Substitutions in a nanobody designed against a plant ADF-H domain protein

The target was an ADF-H domain-containing protein from Pentapetalae, possibly just one domain of it: MDVADQSRTTFHELQRKKTHRYVVFKIDEAKKEVVVEKTGNPAGRYDDFLASLPDNDCRYAVYDFDFVTSENCQKSKIFFVVW

The starting nanobody, numbered sequentially rather than by an antibody scheme, was: QVQLVESGGGPVEAGGSLRLSCAASGRTSGIVGFAWFRQAPGKEREFLSVLHWILGFPSIADSVKGRFTMSRDPAKITVYLQMNGLKPEDTAVYYCAATEPKSRGYIIDENADYDWGQGTQVTVSS

Predicted complex (target, then binder):
């Protein structure tokens, strides 16, 4: 199972440039590749992400969770999700 | 049952580098994530990194970001921890861990339900 170049690039955009709140990936069965299905804008919330996932199908996703520490520092944590 | 075997630990001088390996064998088809942890004497186990096995994307803990990196070799069902700029405070037993999904919406992070390796000792001298 390969990972498409766009999938790698899109993950790095989320991780380093913070241009996406989440990225949803799926398996392209014909090519045997992990491909990007969709992305969520940075203003999105976790509930929006969950609502975007199919009820009767599997997906992989990454989600960039923003939070503020008790010291008032902004931080983020990337969650790897298996749907 | 999955078996995890760590290797590559040992003594190293401060400022040096090591690459740890963790090879998985046995029942491996369900693994979706690998992680590295460490435990220094008298301290709690510390999360270092996690890798999404299907996507191949790693995430590194802030405490070691910039010095440690995680990668994989899917053909060997093996993950690596590259450790650079080692300090005496990095002395610990380093553990490899693997997880399978337990639910829909399973999160692969430091709190996942892991199977553990036996650990490999890293000792950094000043």
């Amino acid at each position: 199972m390969d990972v498409a170049d766009q999938s790698r690039t899109t993950f790095h955009e989320l991780q380093r440039k913070k241009t996406h709140r989440y990225v949803v990936f799926k398996i392209d069965e014909a090519k045997k590749e992990v491909v990007v299905e969709k992305t969520g804008n940075p203003a999105g919330r976790y509930d929006d992400f969950l609502a975007s996932l199919p009820d009767n199908d599997c997906r992989y996703a990454v989600y960039d969770f923003d939070f503020v520490t008790s010291e008032n520092c902004q931080k983020s944590k990337i969650f790897f999700v298996v749907w | 049952q999955v078996q995890l075997v760590e290797s590559g630990g040992g003594p190293v001088e401060a400022g040096g580098s090591l690459r740890l390996s963790c090879a998985a064998s046995g029942r491996t088809s369900g693994i979706v994530g690998f992680a590295w942890f460490r435990q220094a004497p008298g301290k709690e186990r510390e999360f270092l990194s996690v890798l999404h096995w299907i996507l191949g994307f790693p995430s590194i803990a802030d405490s070691v970001k910039g010095r440690f990196t995680m990668s994989r070799d899917p053909a060997k069902i093996t993950v690596y921890l590259q450790m650079n700029g080692l300090k005496p405070e990095d002395t610990a037993v380093y553990y490899c861990a693997a997880t399978e999904p337990k639910s829909r919406g399973y999160i692969i992070d430091e709190n996942a339900d892991y199977d553990w390796g036996q650990g490999t000792q890293v000792t950094v001298s000043s």

Every structure and binding outcome described here came from computation, not experiment.

The first variant had threonine in place of Val32, in the binder's CDR1. On the matter of this substitution, predicted binding was essentially unaffected. The starting design could not be placed on the target with confidence, and adding a hydroxyl to a side chain of similar shape did not change that. The starting sequence remained the template, the design on which the next variant was built and against which it was judged.

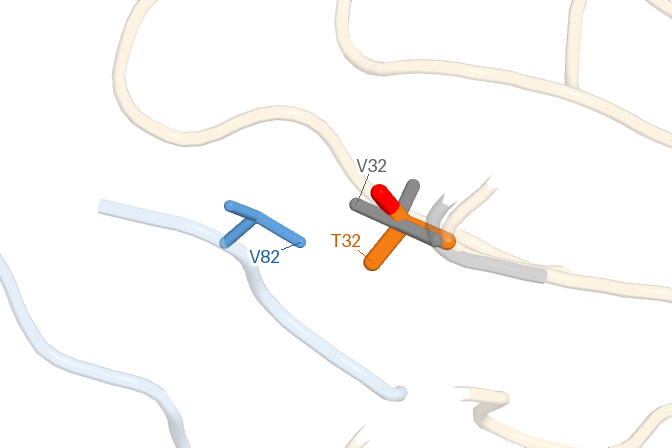
Threonine in place of Val32 near target Val82, with the old side chain in gray, the new one in orange and target residues in blue. Throughout, dashed lines are the polar contacts of just the one model drawn; some don't hold up in repeat predictions, and the text doesn't count them.

Next came phenylalanine in place of Tyr106, in CDR3. Its effect on predicted binding was neutral. The ring lost only its hydroxyl, and with the binding orientation still uncertain there were no dependable contacts to compare. Tyr106 stayed.

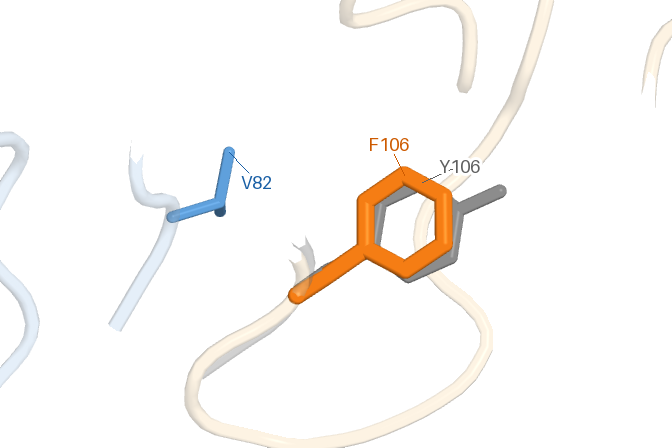
Phenylalanine in place of Tyr106, shown with target Val82.

The following variant carried valine in place of Ile54, in CDR2. What this produced in the model was practically unaltered binding. Trimming one carbon from a branched hydrophobic side chain left the nanobody without a convincing placement, and the template was unchanged.

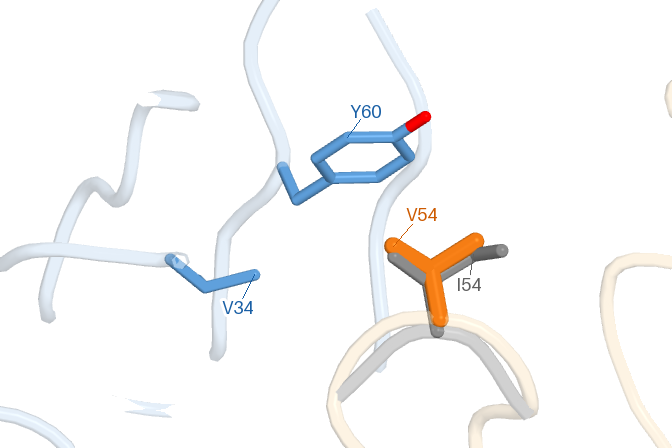
Valine in place of Ile54, shown with target Val34 and Tyr60.

The variant with glutamate in place of Phe57, also in CDR2, was predicted to bind the target better. A credible complex now appeared, with Glu57 lying against target Phe11, in a helix, and Phe80, in a strand. Elsewhere, binder His52 touched Phe80 and the CDR3 backbone hydrogen-bonded to the strand containing it. Glutamate can rest its methylenes against a ring while leaving its charged tip exposed, which may have suited this spot better than a bulky aromatic did. This variant became the template.

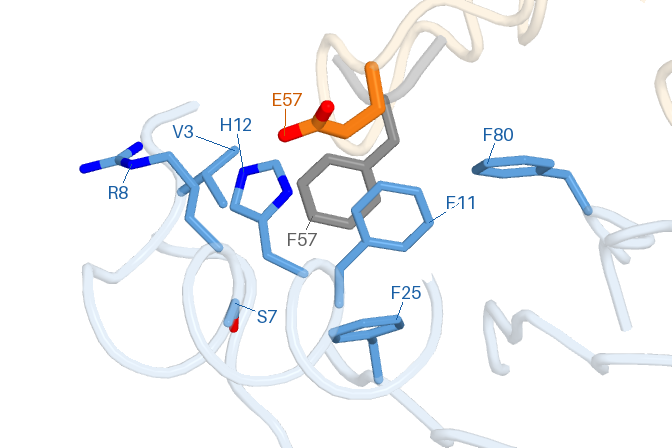
Glutamate in place of Phe57, with target residues including Arg8, Phe11, His12 and Phe80.

Once leucine in place of Glu57 and phenylalanine in place of Gly105, in CDR3, were both in the sequence, expected affinity was far lower. The complex could no longer be modelled reliably. Glu57 had been touching target Phe11 and Phe80, while Gly105 had formed a main-chain hydrogen bond with target Val82. Leucine restored a hydrophobic side chain at 57, and a ring at 105 could have crowded a close approach between backbones. Either might have been responsible, and neither was kept.

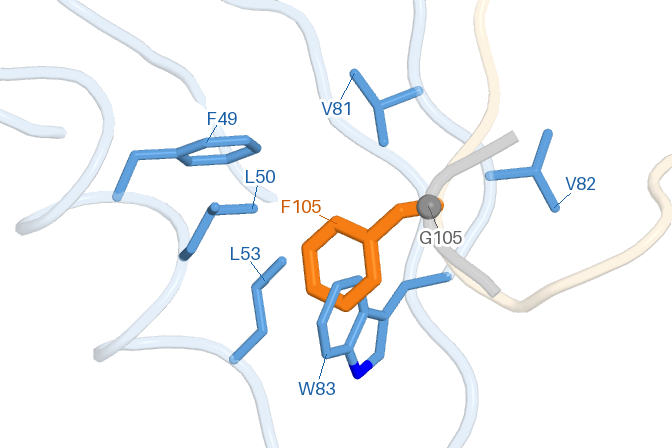
Phenylalanine in place of Gly105, laid onto the template's pose, with target Phe49, Leu50, Leu53 and Val81 to Trp83.

The next variant combined phenylalanine in place of His52, in CDR2, with glutamate in place of Asp109, in CDR3. With this pair, predicted binding improved. His52 had reached only target Phe80, whereas Phe52 nestled among Tyr60, Val62, Phe80 and Val82, a hydrophobic patch that would be expected to welcome a nonpolar ring. Asp109 had merely grazed target Lys77, while the longer Glu109 leaned on Phe79.

The surroundings shifted too. Binder Glu57 left Phe80, formed a salt bridge with target Arg8 and met His12. Binder Val50 came against Phe80 as Leu55 drew away from it, and Ile108 lost touch with target Val82. The gain could not be divided between the two substitutions, and both went into the template.

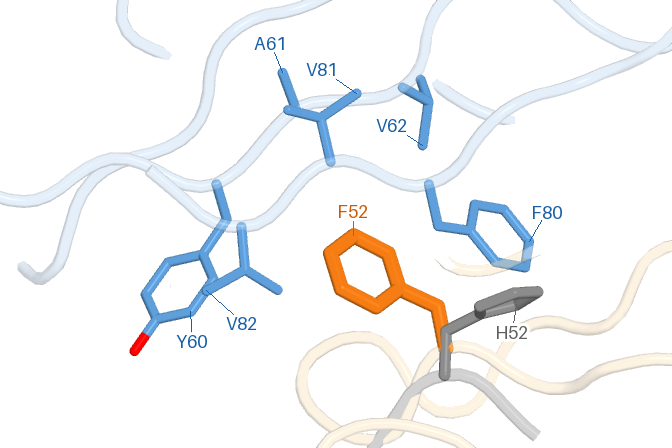
Phenylalanine in place of His52, with target Tyr60 to Val62 and Phe80 to Val82.

Methionine in place of Ile108, in CDR3, followed, and its effect on computed binding was negative. Both residues formed a main-chain hydrogen bond with target Phe80 and rested against it, but binder Phe52 lost its contact with target Val82. Beta-branched residues favor an extended backbone, so isoleucine may have held this stretch in register better than flexible methionine. Ile108 was retained.

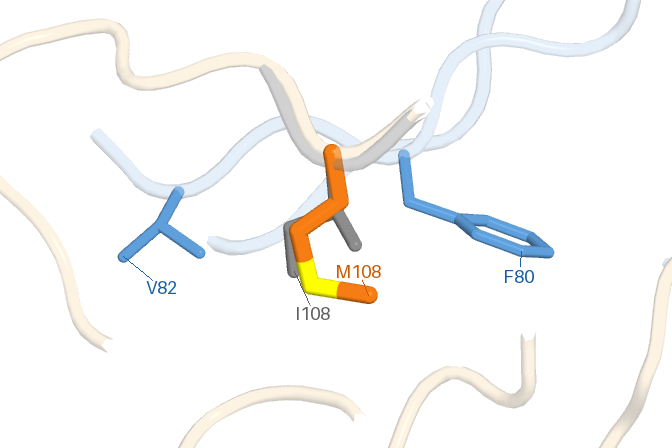
Methionine in place of Ile108, shown with target Phe80 and Val82.

What glutamate in place of Tyr106 produced was weaker predicted binding. The backbone hydrogen bond to target Val82 survived, and the differences lay elsewhere. Binder Phe52 swung from target Tyr60 and Val82 toward Phe11 and Ile78, and Leu55 took over from Val50 in touching target Phe80. The aromatic ring may have supported the shape of CDR3, though that was only an inference, and the earlier phenylalanine variant had no reliable complex in which to check it. The template kept Tyr106.

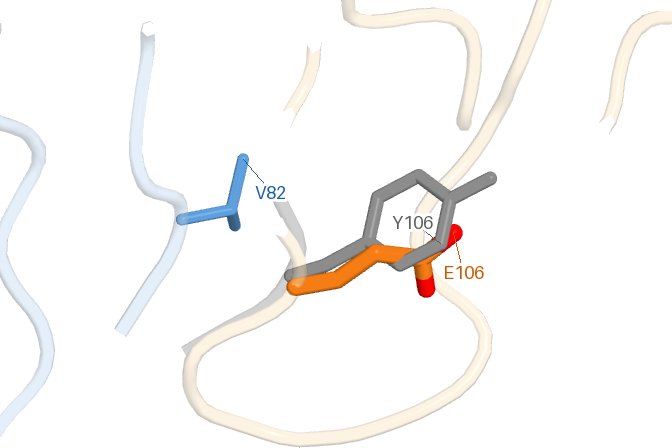
Glutamate in place of Tyr106, shown with target Val82.

The variant with serine in place of Pro58, in CDR2, and glutamate in place of Arg104, in CDR3, was predicted to bind about as well as the template. Ser58 preserved the hydrogen bond from the binder's backbone to target Gln15. Arg104 had hydrogen-bonded to the backbone of target Asp55 and lain against that residue and Trp83, whereas Glu104 only brushed Val82. Binder Phe52 traded target Tyr60 and Val62 for Phe11 and Ile78, and Ile54 replaced Val50 against Phe80. Either the arginine's contacts mattered little or other changes offset their loss. Neither substitution was adopted.

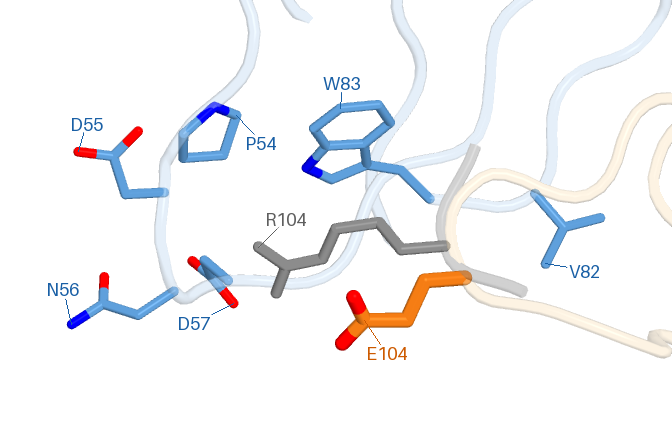
Glutamate in place of Arg104, with target Pro54 to Asp57, Val82 and Trp83.

With threonine in place of Glu109, expected affinity was about the same. Threonine sat against target Phe79 as glutamate had, and binder Arg104 picked up a hydrogen bond to the backbone of target Asp57. Position 109 therefore seemed not to need a negative charge, but with no clear advantage to threonine, Glu109 stayed.

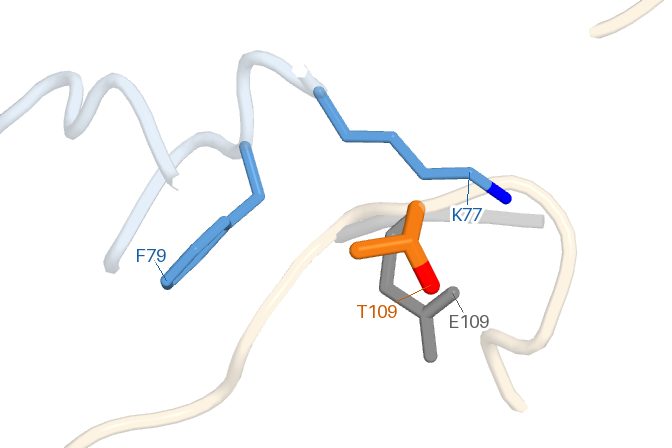
Threonine in place of Glu109, shown with target Lys77 and Phe79.

Then came threonine in place of Pro58 together with valine in place of Ile107, in CDR3. On the matter of these substitutions, modelled binding improved. Thr58 kept the backbone hydrogen bond to target Gln15, and Val107 lay against target Phe79 just as isoleucine had. Both new residues suit an extended backbone, but the unchanged contacts did not explain the gain or show which was responsible. Both were carried forward.

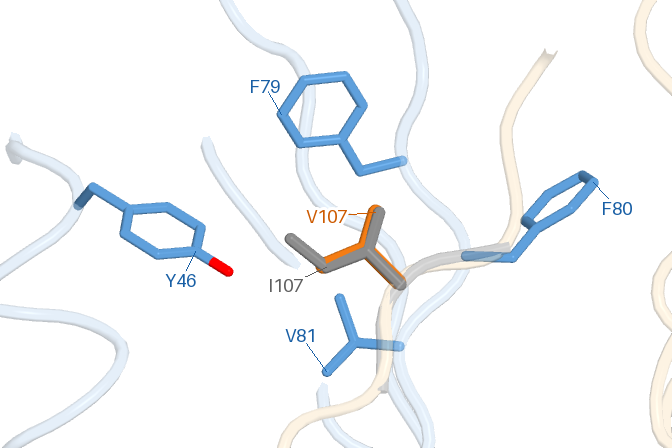
Valine in place of Ile107, with target Tyr46, Phe79, Phe80 and Val81.

The effect of aspartate in place of Glu57 on predicted binding was strongly negative. In the template, Glu57 formed a salt bridge with target Arg8, rested on Phe11 and His12, and hydrogen-bonded to His12. Aspartate kept Arg8 and Phe11 but lost His12 altogether, and a new contact between binder Leu55 and target Val3 did not compensate. Since the charge was the same, the likely difference was reach: glutamate's extra methylene let it engage more of the helix. Glu57 was kept.

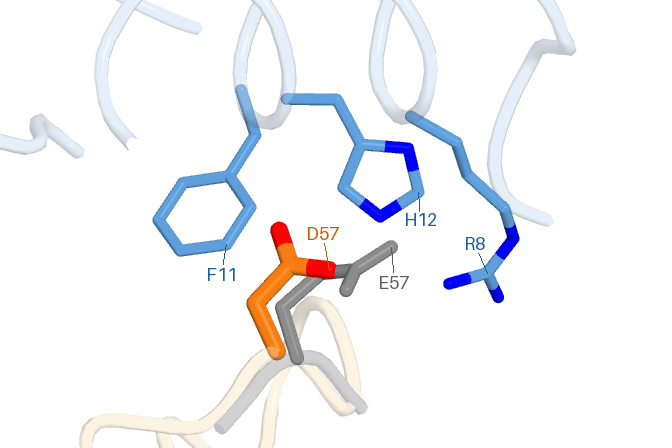
Aspartate in place of Glu57, shown with target Arg8, Phe11 and His12.

What serine in place of Leu55, in CDR2, produced was much weaker computed binding. Leu55 had tucked against target Phe25 and Val34 while its backbone hydrogen-bonded to Arg8. With serine, no trustworthy complex remained. A small polar side chain presumably left that hydrophobic recess unfilled and removed an anchor for the loop. The template was unchanged.

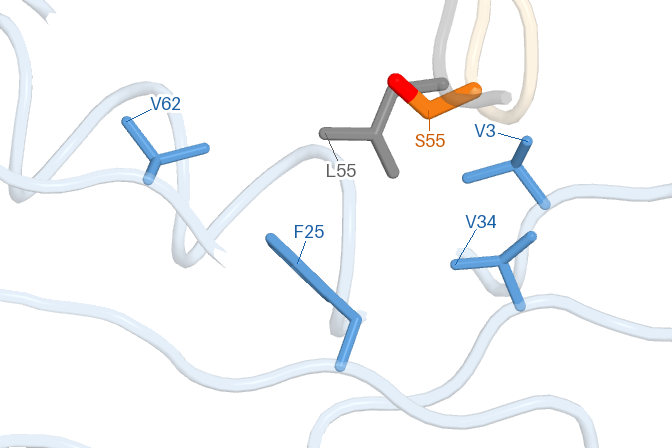
Serine in place of Leu55, with target Val3, Phe25, Val34 and Val62.

The variant with glutamate in place of Val32 was predicted to bind the target far better. Like valine, Glu32 touched target Val82, and binder Pro101, in CDR3, now reached Val82 as well. No new salt bridge or hydrogen bond appeared, so the contacts explained little of so large a gain. The longer side chain may have helped CDR3 settle against the target. Threonine's lack of effect here had been seen before there was a defined complex, so it offered little comparison. This variant became the template.

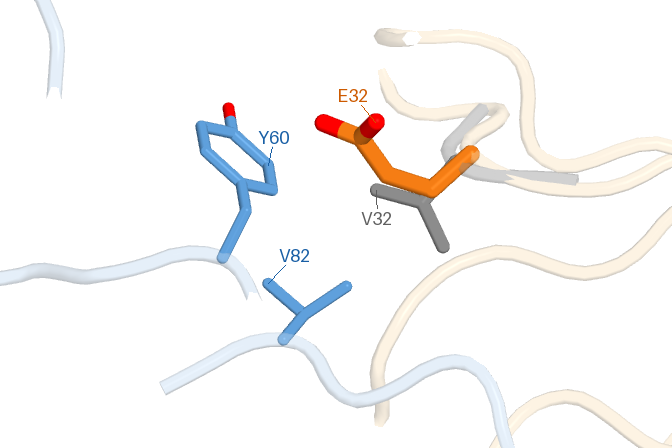
Glutamate in place of Val32, shown with target Tyr60 and Val82.

Once histidine in place of Phe52 and aspartate in place of Glu109 were in the sequence, restoring both original residues, expected affinity was far lower. Phe52 had covered target Tyr60, Val62, Phe80 and Val82, and Glu109 had leaned on Phe79, but the variant had no dependable placement at all. Losing the nonpolar ring was the more plausible cause, given that position 109 had tolerated threonine. However, aspartate was never tested there alone, so it may have contributed. Phe52 and Glu109 stayed.

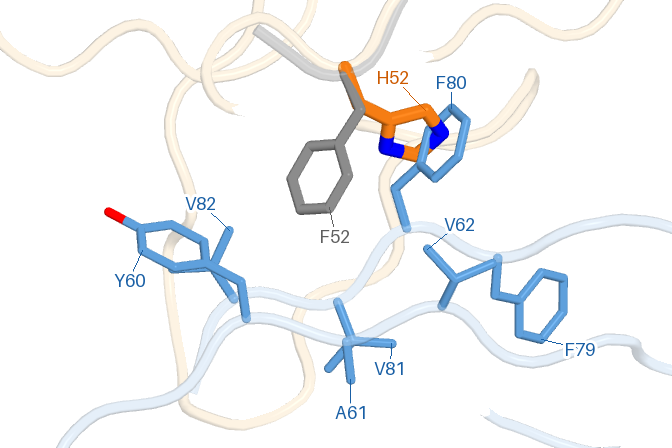
Histidine in place of Phe52, laid onto the template's pose, with target Tyr60 to Val62 and Phe79 to Val82.

Another variant had phenylalanine in place of Leu55. With this substitution, predicted binding suffered. The ring kept leucine's contacts with target Phe25 and Val34, along with the backbone hydrogen bond to Arg8, and also reached Val3, Ser7, Phe11 and Phe80. Meanwhile, binder Glu32 lost touch with target Val82. Touching more of the target did not mean fitting it better, and the extra bulk probably nudged the nanobody out of position. With serine apparently too small or polar and phenylalanine too large, Leu55 was retained.

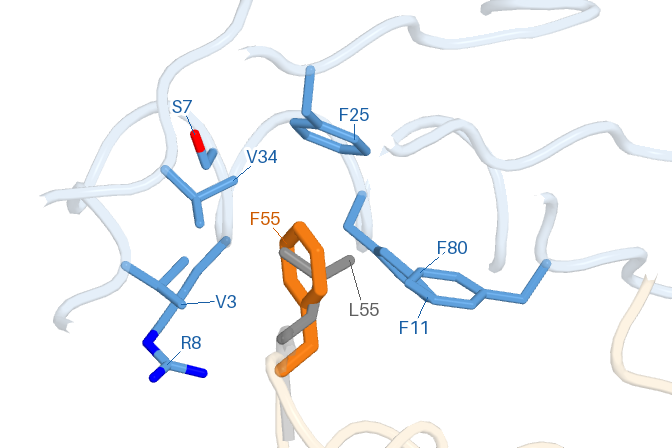
Phenylalanine in place of Leu55, with target Val3, Ser7, Arg8, Phe11, Phe25, Val34 and Phe80.

The best design overall was the template that introduced Glu32 and also carried Phe52, Glu57, Thr58, Val107 and Glu109. It had a confidently modelled interface and was predicted to bind far better than the starting nanobody.

Its sequence was: QVQLVESGGGPVEAGGSLRLSCAASGRTSGIEGFAWFRQAPGKEREFLSVLFWILGETSIADSVKGRFTMSRDPAKITVYLQMNGLKPEDTAVYYCAATEPKSRGYVIEENADYDWGQGTQVTVSS

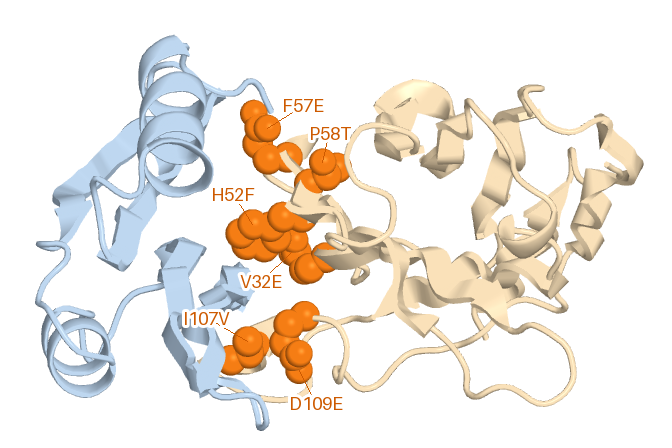
The final complex, with the target in pale blue, the binder in pale orange and side chains that differ from the start as orange spheres.

Taken together, the predictions favored a binder that covered the target's hydrophobic sheet with CDR2 and paired CDR3 with the strand containing Phe80 and Val82. On the sheet, they favored phenylalanine at binder position 52, against target Tyr60, Val62, Phe80 and Val82, and a medium-sized aliphatic leucine at 55, against Phe25 and Val34. Along the strand, binder Gly105, Tyr106 and Ile108 supplied backbone hydrogen bonds, with an aromatic side chain preferred to an acidic one at 106 and a beta-branched one to methionine at 108. Val107 and Glu109 lay against target Phe79, where threonine served about equally at 109.

Around that core, the predictions favored glutamate at binder position 57, long enough to engage both target Arg8 and His12, and glutamate at 32, beside target Val82. Binder Thr58 held target Gln15 through its backbone. Salt bridges from binder Asp62 and Glu110 to target Lys75 and Lys77, respectively, were present but untested, as was a potentially repulsive approach of binder Arg72 to target Arg8.

The predictions argued against shortening Glu57, against serine or phenylalanine at 55, and against glutamate at 106 or methionine at 108. They also disfavored histidine at 52 with aspartate at 109, and leucine at 57 with phenylalanine at 105, though those were judged only as pairs.